# Designing a minibinder for acyl carrier protein

The target is acyl carrier protein from Alphaproteobacteria.

Target sequence: MTHDQILQNLNEVFCDIFDDEDIVLTRDTTAEDIEEWDSLNQIKIILACEKKFNVRLNARDINSLENVGAMVDLLAGLNPSAS

Starting binder sequence: DPPPSEEEKREIAQLIGRLFEQFGEVADTPEKKELFARLARAAREREAEKIASLGVALLKLGAQEAAPHLYAYAKVDPEVKRLLEKAIAEALNQ

Folding the sequences together gives this model.
């Protein structure tokens, strides 16, 4: 899955959780850009990402998520290669 | 916004418990490590009184990383909300 495909899937997650079809994510989008992005919705976003991308996120990974771009990069790296 | 289902509440509780456990793994003192481990179990088992008391004990120790997750839990569990607010008020000597 490419970074652009991951971003598109994240956009769908956000639209669903915030019930707002007009959300357009960029790599620079932060919690300050979306008023409803509170602590509970952060947890819901993490749960939705774990289900959608079939990954398990830990506290270290979550603490590194300063913006949507960091989320995209994290998810892109969590499909472990055979290496 | 519809309230979360019982299944969603359980999933939220399990995730928050996992985060508390991981905070304990990297905590800087043995006391914080022990309290986070107990809080993680209480969160996963949805033991509201323990969540509130252990949560406030951690906040008093300066473990502010707990606060957002305690507040998230309180939004989905009214008993946690009530007990957490009571424990915070008592800690402030209200």
């Amino acid at each position: 899955m490419t970074h652009d495909q991951i971003l598109q899937n994240l956009n769908e997650v956000f639209c669903d959780i915030f019930d707002d079809e007009d959300i357009v994510l960029t790599r620079d989008t932060t919690a300050e850009d979306i008023e409803e992005w509170d602590s509970l919705n952060q947890i819901k976003i993490i749960l939705a990402c774990e289900k959608k991308f079939n990954v398990r996120l830990n506290a270290r990974d979550i603490n590194s998520l300063e913006n949507v771009g960091a989320m995209v990069d994290l998810l892109a790296g969590l499909n472990p290669s055979a290496s | 916004d519809p309230p979360p289902s019982e299944e969603e509440k359980r999933e939220i509780a399990q995730l928050i418990g996992r985060l508390f456990e991981q905070f304990g793994e990297v905590a800087d003192t043995p006391e914080k490590k022990e309290l986070f481990a107990r809080l993680a179990r209480a969160a996963r088992e949805r033991e509201a009184e323990k969540i509130a008391s252990l949560g406030v004990a951690l906040l008093k120790l300066g473990a502010q990383e707990a606060a957002p997750h305690l507040y998230a839990y309180a939004k989905v569990d009214p008993e946690v909300k009530r007990l957490l607010e009571k424990a915070i008020a008592e800690a402030l000597n209200q």

Every structure and effect described here is a model's prediction, untested by experiment.

## Isoleucine 16 to alanine

In the starting design, our first baseline, Ile16 on the binder's first helix rests against target Ile43. What happens if it becomes alanine?

Prediction: The change is predicted to diminish binding greatly, and the baseline stays. No reliable bound arrangement emerges, so new contacts cannot be read. Alanine is probably too short to maintain the hydrophobic contact.

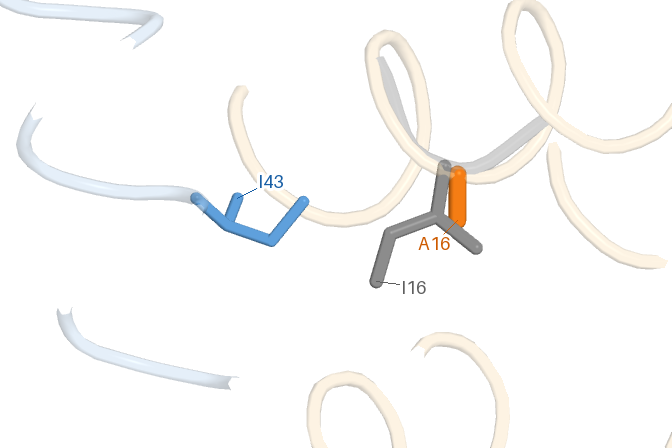
Binder isoleucine 16 (gray) to alanine (orange), overlaid on the baseline's pose, with target Ile43 in blue. The close-ups each come from a single predicted structure, whose polar contacts are dashed; the text counts only contacts that most of the models share.

## Glutamate 11 to methionine

Glu11, also on the binder's first helix, lies against target Leu47 and forms a salt bridge with target Lys51. How does methionine compare?

Prediction: Predicted affinity is lower, so glutamate remains. Methionine only grazes Leu47 and has no charge to pair with Lys51, apparently giving up a salt bridge for little in return.

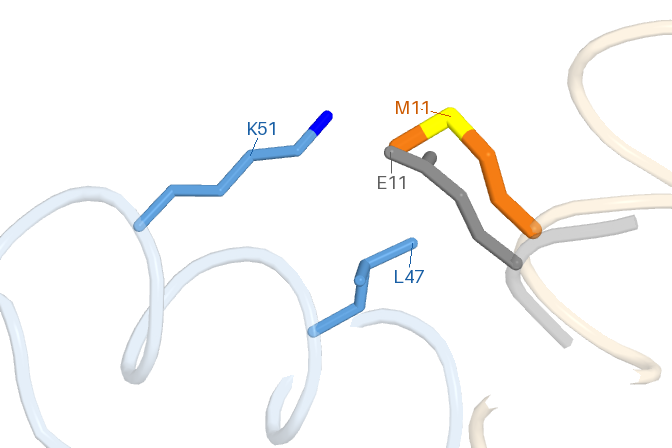
Glutamate 11 to methionine, with target Leu47 and Lys51.

## Isoleucine 16 to valine

Valine is branched like isoleucine but one carbon smaller. What does it do in place of binder Ile16, against target Ile43?

Prediction: Valine is predicted to diminish binding and is set aside. It makes only faint contact with Ile43. The penalty is milder than alanine's, suggesting that reach matters here.

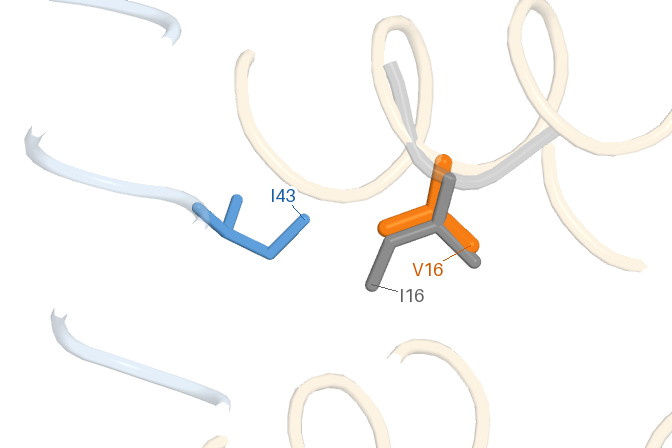
Isoleucine 16 to valine, with target Ile43.

## Histidine 69 to tryptophan

His69, on the binder's fourth helix, just brushes target Ile43. What follows from a change to the larger tryptophan?

Prediction: Predicted affinity is about the same, and the baseline stands. Tryptophan meets target Ser39, Gln42 and Ile43, while binder Phe23 loses contact with target Ala59. The gain and loss may cancel.

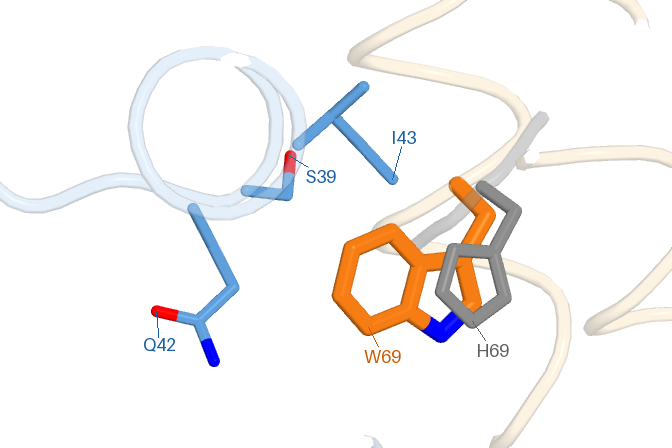
Histidine 69 to tryptophan, with target Ser39, Gln42 and Ile43.

## Aspartate 1 to serine

Asp1 sits in the loop that begins the binder and has no lasting contact with the target. Does changing it to serine matter?

Prediction: Serine is predicted to boost binding, and this candidate becomes the baseline. It lightly touches target Ile17, Asp19 and Lys44. Such faint contacts explain little, though removing a negative charge near Asp19 may ease repulsion.

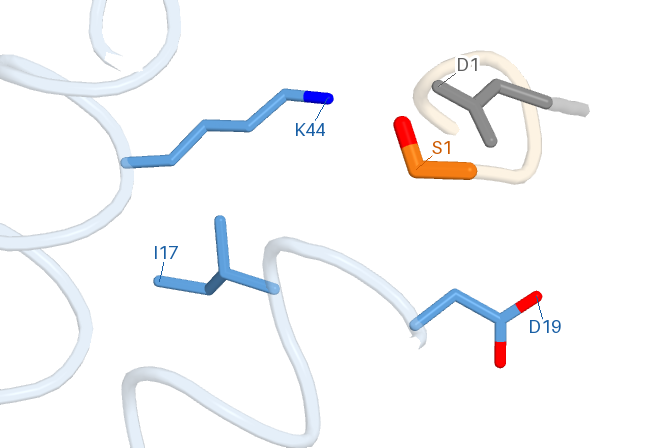
Aspartate 1 to serine, with target Ile17, Asp19 and Lys44.

## Serine 1 to phenylalanine

Binder Ser1 skims target Ile17, Asp19 and Lys44. What if phenylalanine takes its place?

Prediction: Predicted affinity is lower, so serine is kept. The ring settles against different target residues, Phe18 and Glu36. These contacts do not clearly explain the loss, but a small polar group may suit a chain end better than a hydrophobic ring.

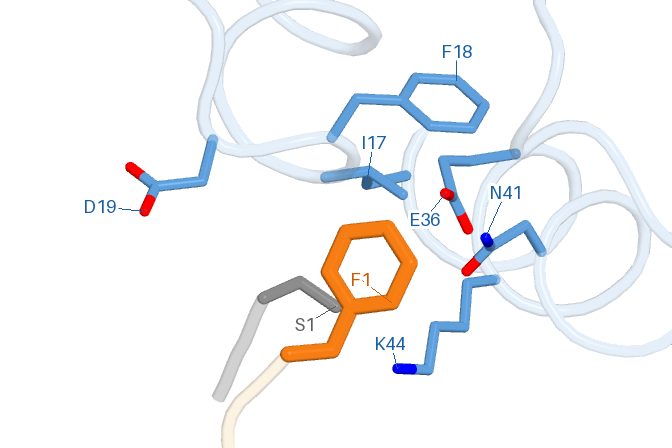
Serine 1 to phenylalanine, with target residues including Ile17, Phe18, Asp19, Glu36 and Lys44.

## Leucine 15 to valine

Leu15, on the binder's first helix, nestles against target Ile46 and Leu47. How does valine fare here?

Prediction: This change is predicted to diminish binding and is dropped. Valine touches target Ile43 and Leu47 but loses Ile46, while binder Ile12 gains contact with target Leu40. Leucine's longer reach and greater preference for helices may both count.

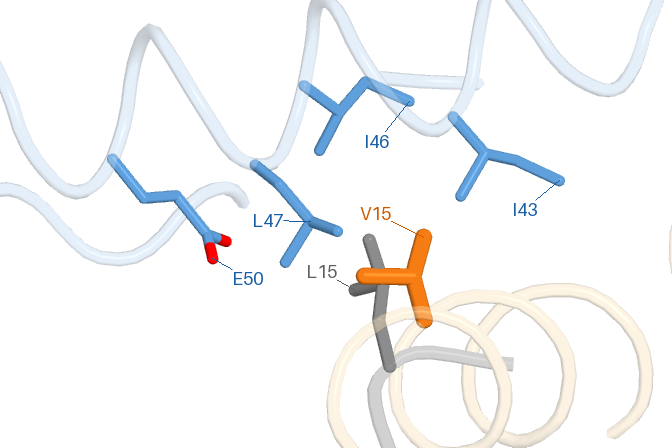
Leucine 15 to valine, with target Ile43, Ile46, Leu47 and Glu50.

## Glutamate 11 to isoleucine

Binder Glu11 touches both the hydrophobic Leu47 and the charged Lys51 of the target. What is the effect of isoleucine?

Prediction: Predicted affinity is far lower, and glutamate stays. Isoleucine keeps the Leu47 contact, but the salt bridge goes, as does a hydrogen bond from the backbone of binder Pro68 to target Ser39. Both uncharged replacements lose ground, which suggests that the charge pair matters.

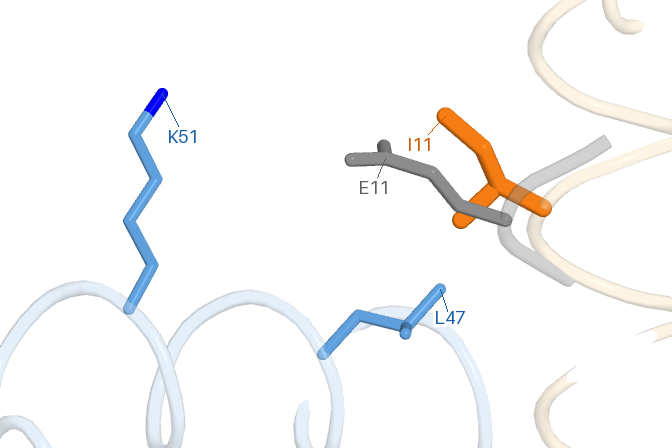
Glutamate 11 to isoleucine, with target Leu47 and Lys51.

## Arginine 18 to tryptophan

Arg18, on the binder's first helix, forms a salt bridge with target Glu50 and a hydrogen bond to the backbone of target Leu57. It also lies against target Arg56, a like charge. What does tryptophan do here?

Prediction: Tryptophan is predicted to diminish binding sharply, leaving the baseline in place. The candidate cannot be placed on the target with confidence. A rigid, neutral ring probably cannot reproduce arginine's polar contacts.

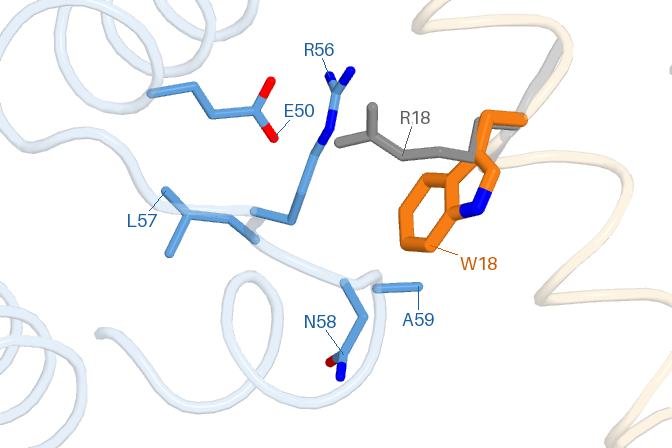
Arginine 18 to tryptophan, overlaid on the baseline's pose, with target Glu50 and Arg56 through Ala59.

## Alanine 72 to lysine

Ala72, on the binder's fourth helix, sits against target Ser39 and Leu40. What happens with lysine?

Prediction: Predicted affinity is much lower, so alanine is retained. The modelled complex is too uncertain to show contacts, but a long, charged side chain may not fit where a methyl group meets the target.

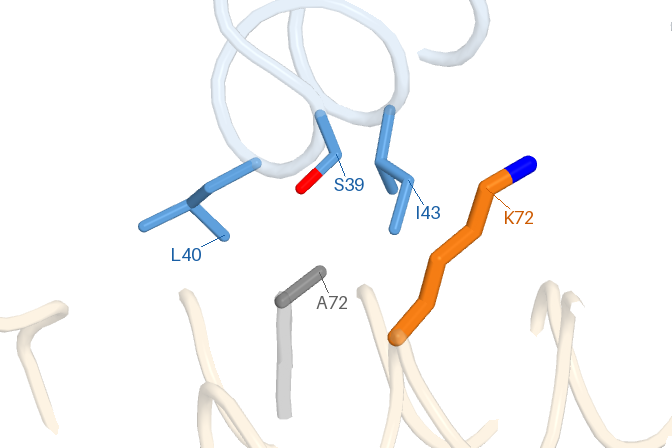
Alanine 72 to lysine, with target Ser39, Leu40 and Ile43.

## Tyrosine 71 to aspartate

Next door on the binder, Tyr71 makes only glancing contact with target Ser39. How does aspartate compare?

Prediction: Predicted affinity is higher, and the change joins Ser1 in the baseline. Aspartate rests against Ser39 and forms a hydrogen bond with it, while the backbone of binder Pro68 loses its own bond to that residue. A compact carboxylate may be the better partner for this serine.

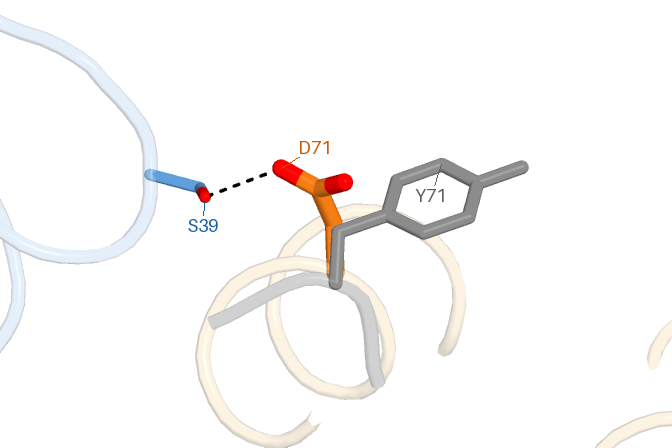
Tyrosine 71 to aspartate, with target Ser39.

## Phenylalanine 20 to tyrosine

Phe20, on the binder's first helix, has no persistent target contact. What comes of changing it to tyrosine?

Prediction: Predicted affinity is essentially unchanged, and phenylalanine stays. Tyrosine makes no steady contact either, so its added hydroxyl presumably finds no partner on the target.

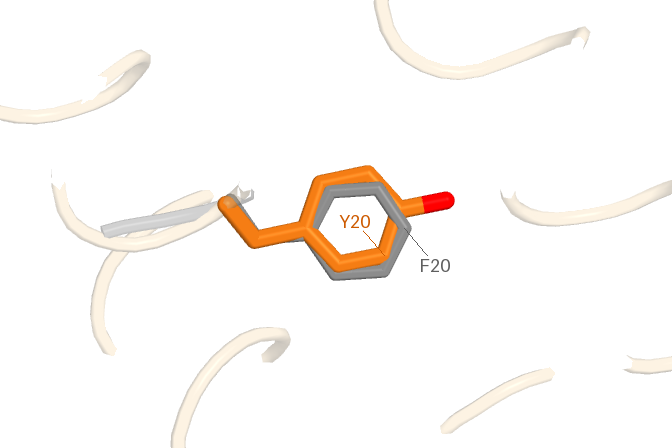
Phenylalanine 20 to tyrosine, with no target residue near enough to draw.

## Phenylalanine 23 to tryptophan

One turn along the same helix, binder Phe23 leans on target Ala59. What does tryptophan's larger ring system do?

Prediction: Tryptophan is predicted to boost binding and enters the baseline. It spans target Ala59, Arg60 and Asn63, and binder Val26 now meets Arg60 too. The broader ring likely covers this helical patch more fully.

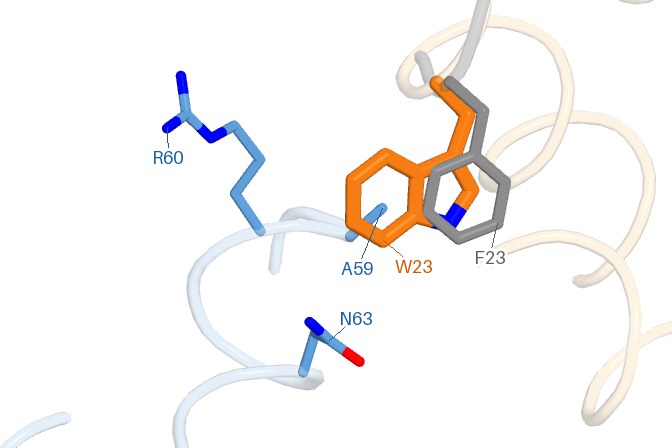
Phenylalanine 23 to tryptophan, with target Ala59, Arg60 and Asn63.

## Arginine 18 to aspartate

Binder Arg18 engages the target's Glu50 and Leu57 backbone while lying beside its positive Arg56. What if aspartate reverses the charge?

Prediction: Predicted affinity is lower, so arginine remains. Aspartate only brushes target Arg56 and Ala59, and losing arginine's polar bonds is the likely cost. Nearby, binder Gln22 loses its target Asn58 contact and its hydrogen bond, and binder Trp23 leaves Ala59. New packing by binder Leu15, Leu19 and Gln22 apparently cannot compensate.

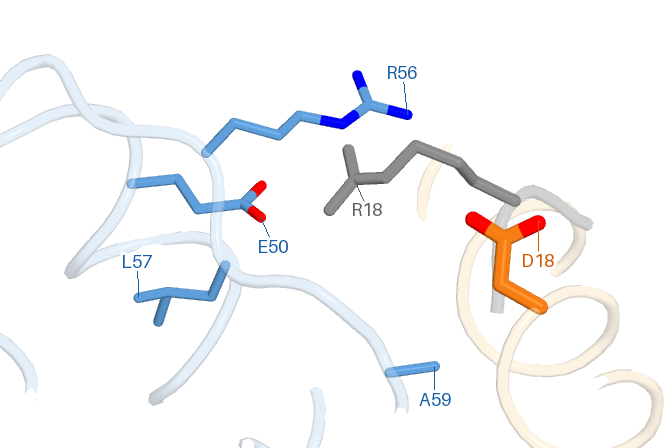
Arginine 18 to aspartate, with target Glu50, Arg56, Leu57 and Ala59.

## Lysine 75 to serine

Lys75, on the binder's fourth helix, touches target Asp38 and Leu40, forming a salt bridge with the former. How does serine fare?

Prediction: Predicted affinity holds roughly level, and the baseline is kept. Serine still touches Leu40, but the salt bridge disappears, along with a hydrogen bond from the backbone of binder Ala72 to target Ser39. The contacts do not explain this tolerance, although salt bridges exposed to water often contribute little.

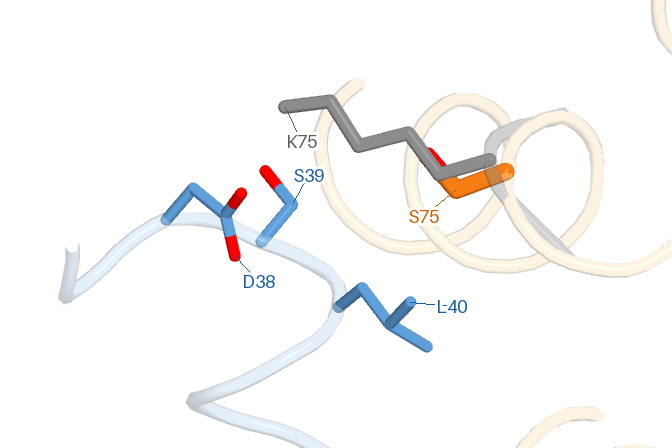
Lysine 75 to serine, with target Asp38, Ser39 and Leu40.

## Arginine 18 to glutamate

Glutamate reaches one carbon farther than aspartate. What happens when it replaces binder Arg18, which contacts target Glu50, Arg56 and Leu57?

Prediction: The change is predicted to diminish binding severely and is not adopted. Glutamate merely grazes Arg56, and both polar bonds are gone. It may also repel Glu50, though the contacts do not show why it fares worse than aspartate.

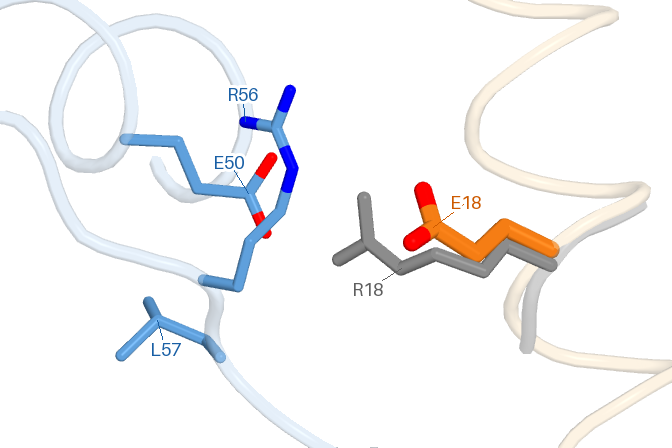
Arginine 18 to glutamate, with target Glu50, Arg56 and Leu57.

## Glutamine 22 to alanine

Gln22, on the binder's first helix, lies against target Asn58 and forms a hydrogen bond to the backbone of target Ala59. What does alanine do here?

Prediction: This candidate's predicted affinity is lower, so glutamine stays. Alanine touches Ala59, but its side chain cannot form the hydrogen bond. Binder Trp23 loses target Ala59 and Arg60, and binder Val26 loses Arg60, although binder Leu15 gains target Ile43. Glutamine may hold this end of the helix in position.

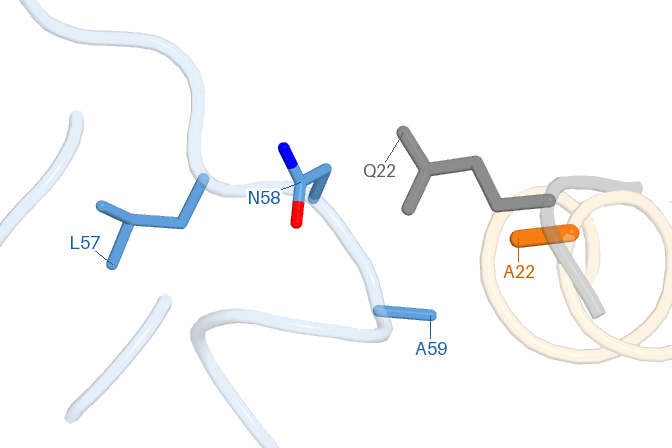
Glutamine 22 to alanine, with target Leu57, Asn58 and Ala59.

## Isoleucine 16 to alanine, on the current baseline

The binder now carries Ser1, Trp23 and Asp71, and its Ile16 still rests on target Ile43. How does alanine fare in this setting?

Prediction: Predicted affinity is again far lower, and isoleucine is kept. Alanine has no lasting target contact. Binder Leu15 picks up Ile43, but that appears to be no substitute.

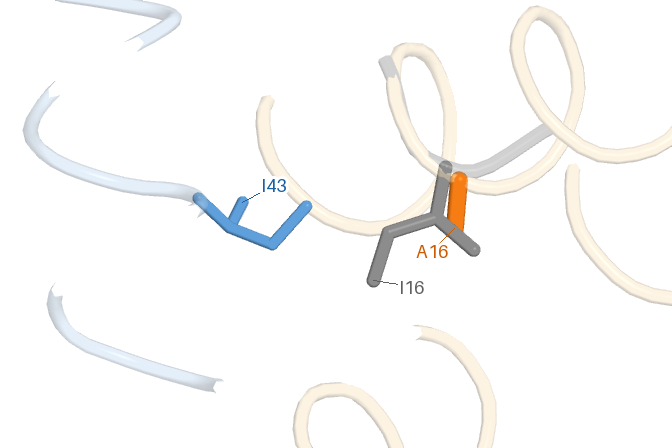
Isoleucine 16 to alanine, with target Ile43.

## What this target wants from a binder

The best candidate combines aspartate 1 to serine, phenylalanine 23 to tryptophan and tyrosine 71 to aspartate. Its predicted affinity is far higher than the starting design's, and its interface is modelled with confidence.

Final binder sequence: SPPPSEEEKREIAQLIGRLFEQWGEVADTPEKKELFARLARAAREREAEKIASLGVALLKLGAQEAAPHLDAYAKVDPEVKRLLEKAIAEALNQ

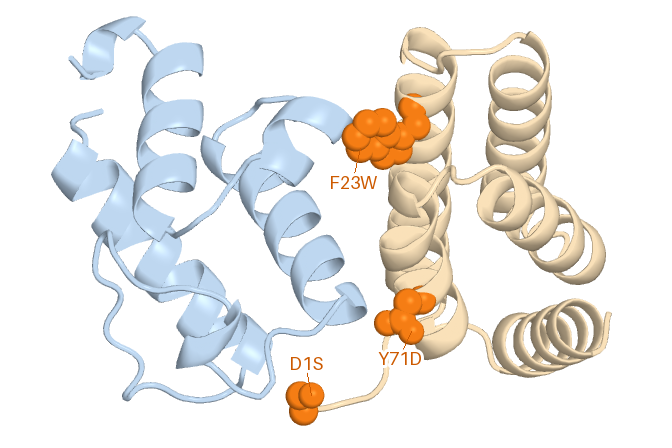
The final complex, with the target pale blue, the binder pale orange and side chains that differ from the start as orange spheres.

The predictions favor a first helix that lays sufficiently long hydrophobic side chains, notably Leu15 and Ile16, across the target's Ile43, Ile46 and Leu47. Around that patch they favor matched polar groups: binder Glu11 for target Lys51, binder Arg18 for the target's Glu50 and Leu57 backbone, and binder Gln22 for the backbone of target Ala59. A broad aromatic ring at binder position 23 extends the interface over target Arg60 and Asn63.

On the binder's fourth helix, they favor a short hydrogen bond acceptor at 71 and a small residue at 72, both facing target Ser39. Small, neutral serine is preferred at binder position 1, while positions 20, 69 and 75 each tolerate the one replacement tried. The predictions argue against shortening binder residues 15, 16 or 22, removing the charge at 11, removing or reversing it at 18, and placing a long, charged side chain at 72.